# A nanobody against an Imm61 family immunity protein

The target was an Imm61 family immunity protein from *Sinomonas albida*.

Target sequence: MGPDVFEPDVAAWVGRDGLSVDRDASSGRVVVQDSGGEIRFFLNSLPGGSITVTKSERSGTEQWECDLASTDALNHYFVELCGNSVRLREGLPGRLTFSIRMADIAPHASLRVVPGFENEELRREELTLNGSVVGVFKAWGSDSHWGVKASQYCSVSVKVLMDAYLSGDGAPFGLR

Starting nanobody, numbered sequentially along the chain: EVQLVESGGGLVQAGGSLRLSCVASGIGANLLFMAWYRQPPGNERDWVATIRFKRLIYADSVKGRFTVSRDNAKNTLYLQMNSLEPEDTATYYCWDVQKEIWGQGTLVTVSS

The two are predicted to dock like this:
Amino acid sequence: MGPDVFEPDVAAWVGRDGLSVDRDASSGRVVVQDSGGEIRFFLNSLPGGSITVTKSERSGTEQWECDLASTDALNHYFVELCGNSVRLREGLPGRLTFSIRMADIAPHASLRVVPGFENEELRREELTLNGSVVGVFKAWGSDSHWGVKASQYCSVSVKVLMDAYLSGDGAPFGLR
Amino acid sequence: EVQLVESGGGLVQAGGSLRLSCVASGIGANLLFMAWYRQPPGNERDWVATIRFKRLIYADSVKGRFTVSRDNAKNTLYLQMNSLEPEDTATYYCWDVQKEIWGQGTLVTVSS
């Protein structure tokens, strides 16, 4: 797996957030990191083409962030992850946010708790959208579901999502 | 293939009301994530309102005056426009956000 897992516009987007897409010298993995290396997102290839994203801070232990079933899911994930910082650097007002409440899950989306990760306070949930697995996301407490967020931003093309972040009013999503 | 056809535009006096329709047709047509935009003469296309799944979201300039709704049985999206002002003069378009399909537009002219 190489840096070309990112679409060219998404690689540029990550760059507009002040991050770089590099190869980690010690592991050979693709890494998305800030200039000081204080925050690093590692892309871990899995059999079948899925990708595990792990994060380290200030040389701390890598922590699981999500699993993504495809490069399309990966590109959506980083567009959303970087999007409000890109807005800020472009001088655009407000933030574009997506709900994490189960009631706001996109149509034709569902979440399933992953066996072995049923911790009552922190769970992992597999998102299926329009019959296809998108990835596995965090859930916390009674009604905080990052898979719900993903169901929303994966419901449109990367182009529509990026255009929304670059619009003054966050259209068609609006600002919060 | 999905097609969107707007109608209901016309000339109306300031303070008046108008209801626009957007009929979606074709295999796979649905109204799950739809938006209204408008393009005033000589200007860029501006966002007006969105119906996204269960949420209704409005641009600040139309909030309280415009209402978006849909009738799934007729595959029709509506924009109810009240208290119209001359600055509401524009060609109004519906947009299927997920399919990235635009209608051809319907002209609304608000006279002073």
């Amino acid at each position: 797996m190489g840096p070309d897992v990112f679409e060219p516009d998404v690689a540029a987007w990550v760059g507009r957030d002040g991050l770089s897409v590099d190869r980690d010298a010690s592991s050979g993995r693709v890494v998305v990191q800030d200039s000081g290396g204080e925050i690093r997102f590692f892309l871990n290839s899995l059999p079948g083409g899925s990708i595990t994203v792990t994060k380290s801070e200030r040389s701390g232990t890598e922590q699981w962030e999500c699993d993504l079933a495809s490069t399309d899911a990966l590109n959506h994930y980083f567009v959303e992850l970087c999007g409000n910082s890109v807005r800020l650097r472009e001088g655009l007002p407000g933030r574009l946010t997506f709900s994490i409440r189960m009631a706001d899950i996109a149509p034709h989306a569902s979440l399933r708790v992953v066996p072995g990760f049923e911790n009552e306070e922190l769970r992992r949930e597999e998102l299926t959208l329009n019959g296809s697995v998108v990835g596995v996301f965090k859930a916390w407490g009674s009604d905080s579901h990052w898979g719900v967020k993903a169901s929303q931003y994966c419901s449109v093309s990367v182009k529509v999502l990026m255009d929304a972040y670059l619009s003054g009013d966050g259209a068609p999503f609006g600002l919060r | 293939e999905v097609q969107l056809v707007e109608s209901g535009g016309g000339l109306v006096q300031a303070g008046g009301s108008l209801r626009l329709s957007c009929v979606a047709s074709g295999i796979g047509a649905n109204l799950l994530f739809m938006a209204w935009y408008r393009q005033p003469p000589g200007n860029e296309r501006d966002w007006v309102a969105t119906i996204r799944f269960k949420r209704l979201i409005y641009a600040d300039s139309v909030k309280g005056r415009f209402t978006v709704s849909r009738d799934n049985a007729k595959n029709t999206l509506y924009l109810q426009m009240n208290s119209l002002e001359p600055e509401d003069t524009a060609t109004y378009y519906c947009w299927d956000v997920q399919k990235e399909i635009w209608g051809q537009g319907t002209l609304v002219t608000v006279s002073s």

All structures and binding effects here are model predictions, and experiments might show something different.

## CDR3 and the Ser155–Val160 stretch

The first candidate, V97M/E100Y, was predicted to reduce binding greatly relative to the starting design. The nanobody's Val97 had rested against the target's Pro172, while Glu100 hydrogen-bonded to Ser157 and lay against Val160. With two larger side chains in their place, the complex could not be modelled reliably, and neither mutation could be singled out.

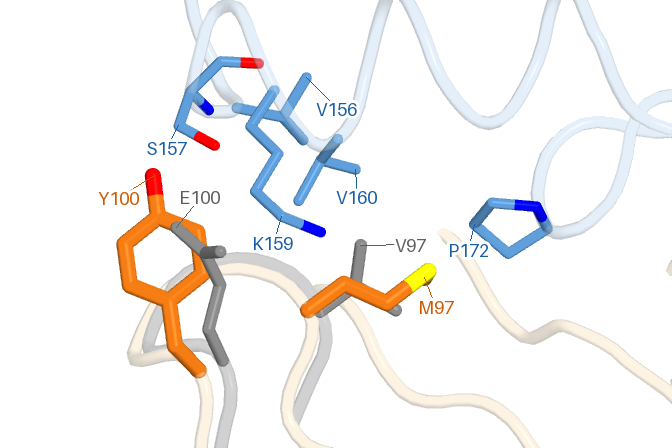
V97M/E100Y laid onto the earlier pose near Ser157, Val160 and Pro172, with old side chains gray, new ones orange and target residues blue. Only one of the repeated predictions is pictured each time, with dashes for its possible hydrogen bonds; some don't hold up in repeat predictions, and the text doesn't count them.

Q98N behaved in the modelling as a severely compromised binder. Gln98 had hydrogen-bonded to the backbone of the target's Ser155. Asparagine has the same amide on a side chain one carbon shorter, so it may have fallen short, though no dependable pose emerged to show this.

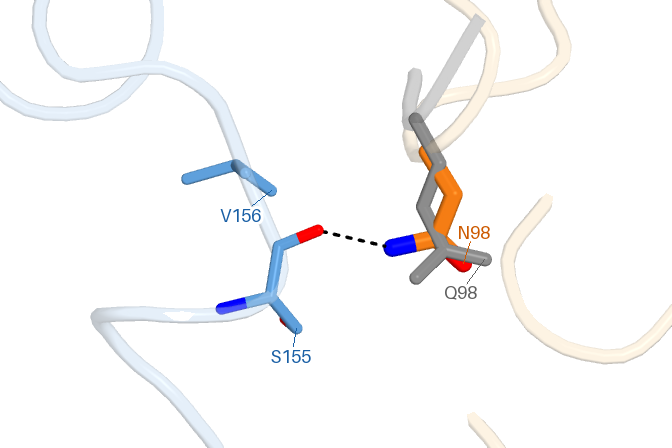
Q98N beside the target's Ser155 and Val156.

The predicted affinity of W95V was also far lower than that of the starting design. The broad indole of Trp95 had covered the target's Val160 and Pro172, whereas valine made no consistent contact. Being hydrophobic was apparently not enough without the size to span both residues.

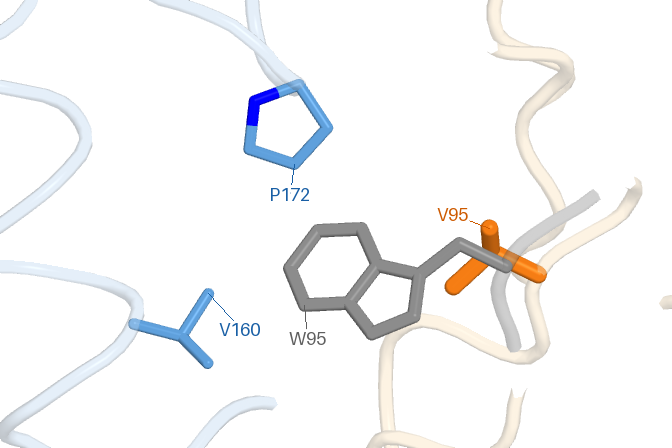
W95V with the target's Val160 and Pro172.

## CDR1 and CDR2 around Pro107 and Pro172

L32D/I57V was predicted to bind better, and it became the best design so far. Asp32 lay against the target's Pro107, as Leu32 had. Ile57 had only grazed Pro172, Phe173 and Gly174, and valine still brushed the last two. Such small differences did not explain the gain.

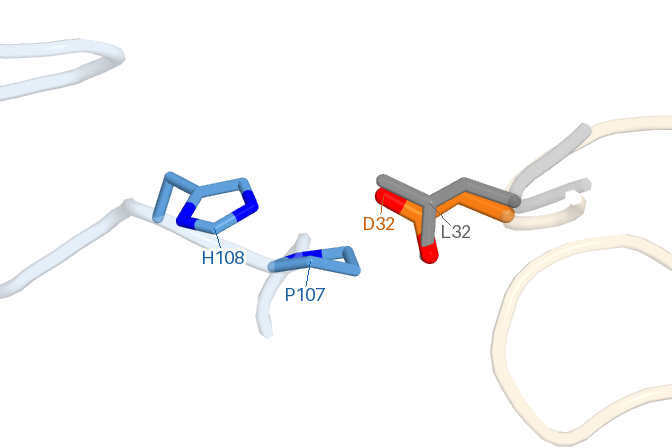
L32D near the target's Pro107 and His108.

Adding A35S/T50N cut predicted binding sharply. Ala35 had only skimmed the target's Pro172, but Thr50 had both pressed against it and hydrogen-bonded to its backbone. No reliable pose remained. Disturbing Thr50 seemed the likelier cause, although the two mutations were not separated.

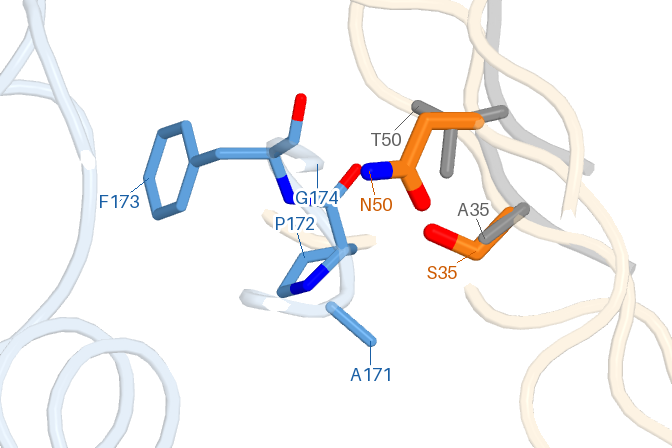
A35S/T50N laid onto the earlier pose beside the target's Ala171 to Gly174.

R52F came out of the modelling as an improved binder and was carried forward. Arg52 had hydrogen-bonded to the target's Gln152 and leaned on Phe173, and the new ring packed against both. The gain came despite the loss of that hydrogen bond and of a salt bridge between the nanobody's Arg55 and the target's Asp104. A rigid aromatic face probably suited the surface around Phe173 better than a flexible, charged chain that is costly to bury.

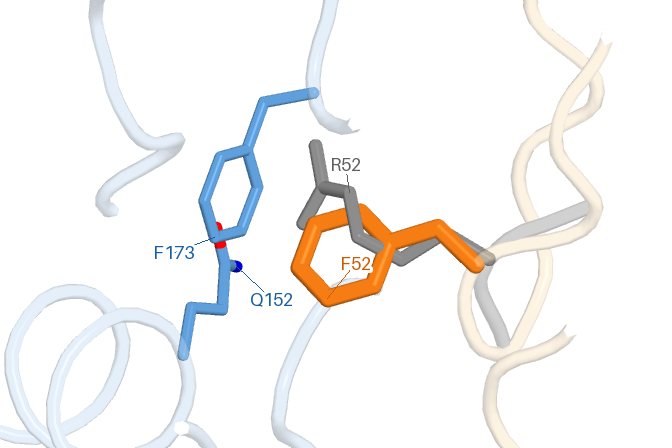
R52F with the target's Gln152 and Phe173.

For F33Y, the computed affinity was lower than that of the best design so far. Phe33 had sat against the target's Val156, Pro172 and Phe173, but tyrosine kept no lasting contact. The added hydroxyl may have found neither room nor a partner among these nonpolar residues.

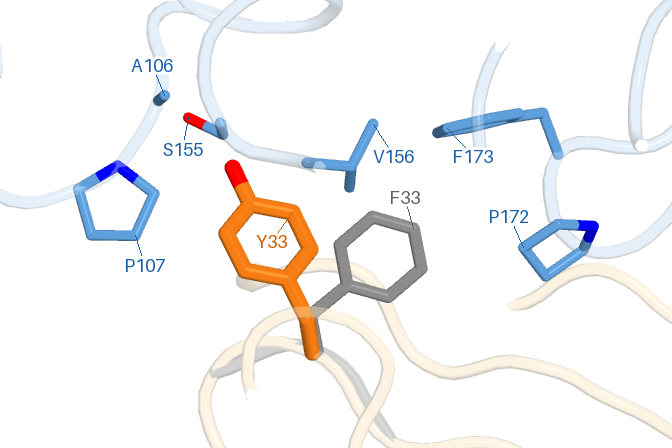
F33Y with target residues including Val156, Pro172 and Phe173.

## Polar contacts and the hydrophobic patch

E100Y, now on its own, was predicted to bind worse. Tyrosine still lay against the target's Val160 but lost the hydrogen bond from Glu100 to Ser157, suggesting that the carboxylate mattered. The drop was milder than with V97M/E100Y, although the rest of the nanobody had changed in between.

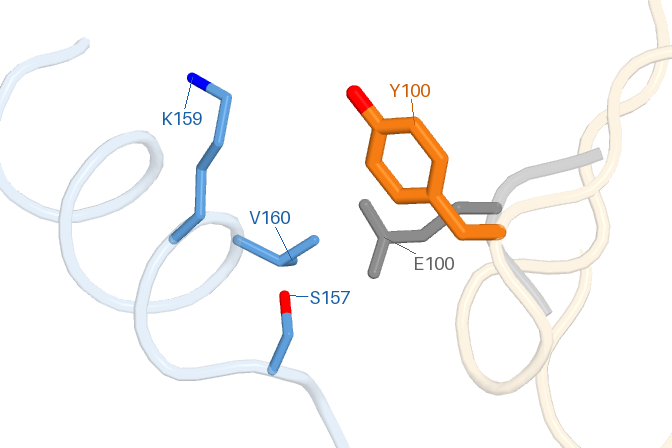
E100Y near the target's Ser157, Lys159 and Val160.

The predicted effect of T50L/R55D was a large loss of binding. Leucine removed the hydroxyl that Thr50 offered to the target's Pro172 backbone. Aspartate shortened and reversed the charge of Arg55, which at this stage hydrogen-bonded to the Phe173 backbone. The nanobody could not be placed with confidence, and either mutation could have been responsible.

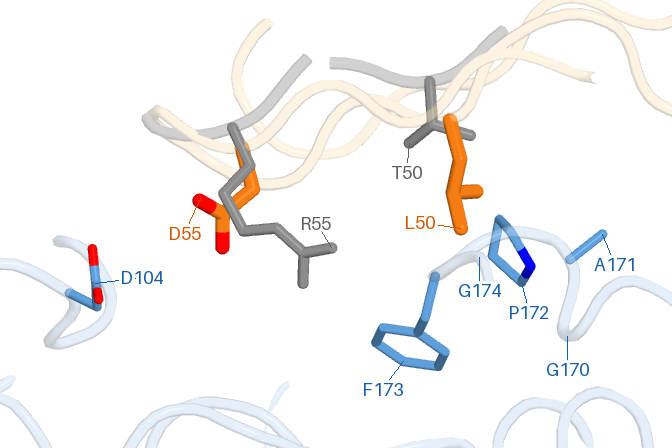
T50L/R55D laid onto the earlier pose near the target's Asp104, Pro172 and Phe173.

F33I was modelled as a stronger binder and became the best design so far. Isoleucine gave up the packing of Phe33 on the target's Val156, Pro172 and Phe173, and only brushed Ser155 and Val156. Elsewhere, the nanobody's Asp32 left Pro107, while its Phe52 gained contact with the target's Phe98. A smaller nonpolar residue may have let the neighbouring ring settle better, which would also fit the poorer result with the larger tyrosine.

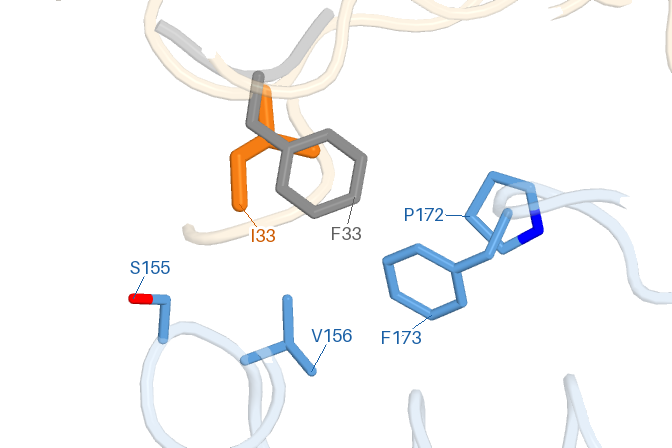
F33I with the target's Ser155, Val156, Pro172 and Phe173.

## The Asp104 loop, CDR3 and the edge of CDR2

The predicted affinity of K54R/V97I was lower than that of the best design so far. Lys54 had hardly reached the target's Ala103, whereas arginine hydrogen-bonded to the backbones of Ala103 and Ile105. Ile97 stayed on Pro172, as valine had. However, the nanobody's Phe53 lost its packing on Gln152, and Trp95 came away from Val160. The new bonds apparently did not repay those losses, which could not be assigned to either mutation.

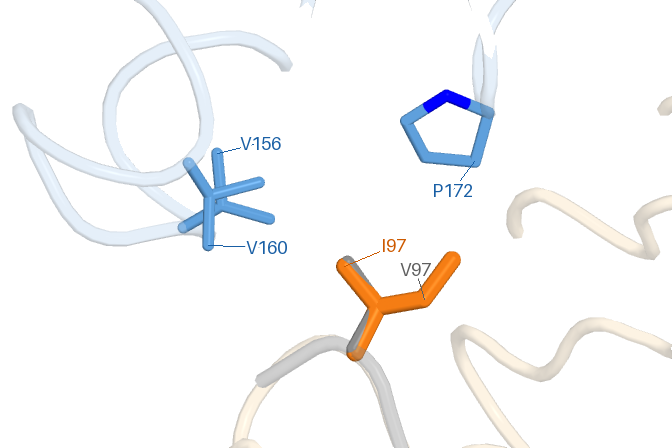
V97I near the target's Val156, Val160 and Pro172.

Q98H was predicted to bind less well, even though histidine preserved the hydrogen bond to the target's Ser155 backbone. The nanobody's Ile33 moved onto Ser155, but Trp95 lost its contact with Pro172. The stiffer ring may have kept the bond only by shifting CDR3. Together with Q98N, this suggested that glutamine had the most suitable reach and flexibility.

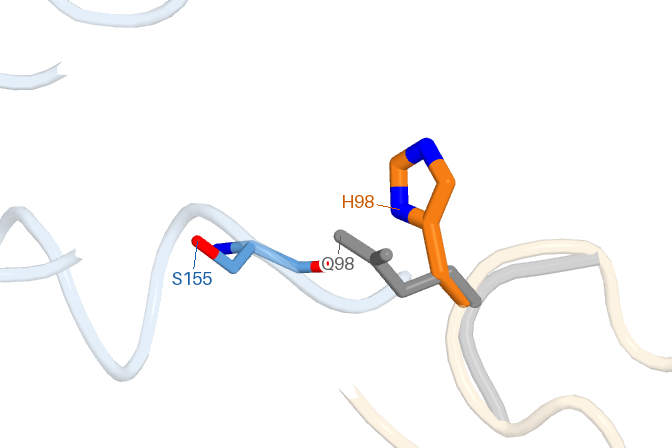
Q98H beside the target's Ser155.

A35G/R55H likewise reduced predicted binding. Arg55 had by now been lying near the target's Arg176, a like charge, and histidine instead hydrogen-bonded to and packed against Asp104. Gly35 lost the faint contact that alanine had with Pro172. Glycine might have loosened the nanobody's own structure, but the contacts did not explain the decline.

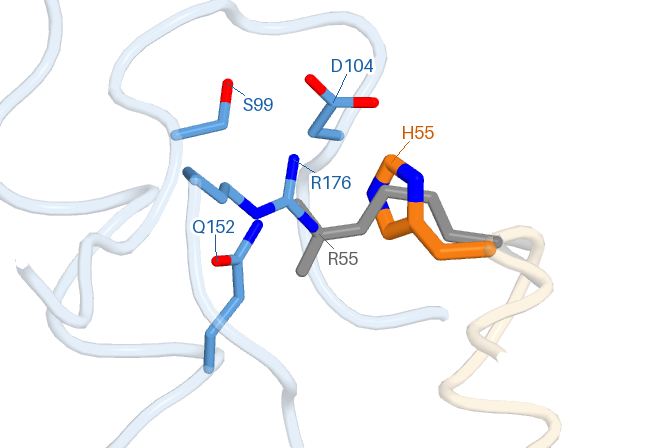
R55H near the target's Asp104, Gln152 and Arg176.

V57I, which restored the original residue, behaved in the modelling much like the best design so far, and Val57 was kept. Isoleucine packed on the target's Phe173, where valine had only skimmed Phe173 and Gly174, to no evident benefit. This hinted that L32D had supplied the earlier gain, although it was never tested alone.

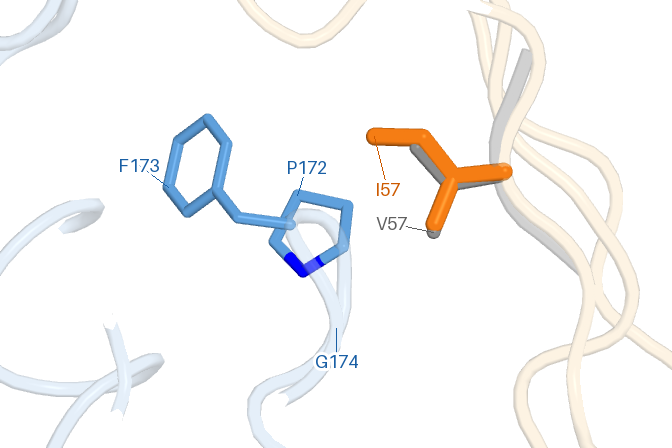
V57I beside the target's Pro172, Phe173 and Gly174.

## Position 50 and the Pro172 backbone

The computed affinity of T50W was far lower than that of the best design so far. Thr50 had fitted against the target's Pro172 and hydrogen-bonded to its backbone, and with tryptophan no credible pose was found. The indole probably could not fit there or reproduce that bond.

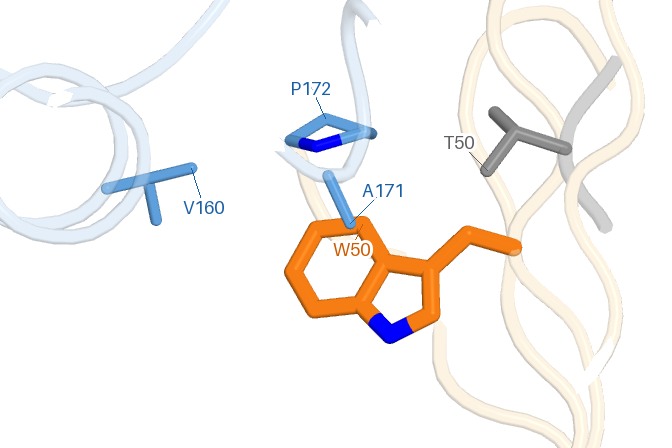
T50W with the target's Val160, Ala171 and Pro172.

T50V was also predicted to bind far worse, again with no reliable pose. Valine has nearly the shape of threonine, with a methyl in place of the hydroxyl, so bulk could hardly be the cause. The hydrogen bond to the target's Pro172 backbone was most likely critical. The earlier candidate carrying asparagine suggested that polarity alone might not suffice, although it also carried A35S.

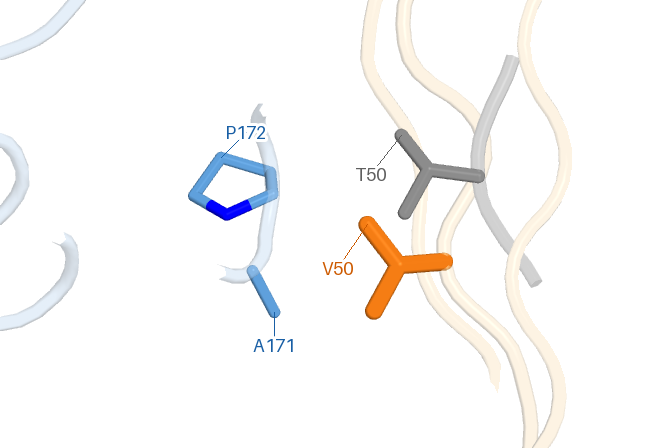
T50V beside the target's Ala171 and Pro172.

## The final complex

The best design overall was L32D/F33I/R52F/I57V. It was predicted to bind far better than the starting nanobody, with a confidently modelled interface.

Final sequence: EVQLVESGGGLVQAGGSLRLSCVASGIGANLDIMAWYRQPPGNERDWVATIFFKRLVYADSVKGRFTVSRDNAKNTLYLQMNSLEPEDTATYYCWDVQKEIWGQGTLVTVSS

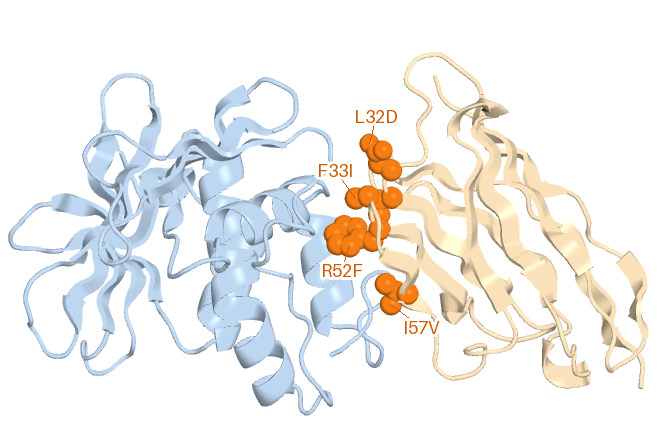
The whole final complex, with the target pale blue, the nanobody pale orange and the side chains that differ from the start as orange spheres.

## What this target wants from a binder

The predictions favored a binder built around the target's Pro172. The nanobody's Thr50 placed a small hydroxyl-bearing side chain at its backbone, Trp95 supplied a large aromatic surface spanning it and Val160, and Val97 added compact packing. Framework Trp47, which was never varied, covered Asp169, Ala171, Pro172 and Gly174.

In CDR2, the predictions preferred phenylalanine to arginine at position 52, against the target's Phe98, Gln152 and Phe173. Phe53, also unvaried, lay on Ala106, Pro107, Gln152 and Ser155. Position 33 did best with a modest nonpolar residue, while position 57 accepted valine or isoleucine. In CDR3, the favored polar contacts were Gln98 to the target's Ser155 backbone and Glu100 to Ser157.

The predictions argued against replacing Thr50, shrinking Trp95, shortening or stiffening Gln98, and putting tyrosine at 33 or 100. They also gave no support for adding hydrogen bonds to the target's Ala103–Ile105 stretch, since both candidates that did so were predicted to bind worse, though each carried a second mutation.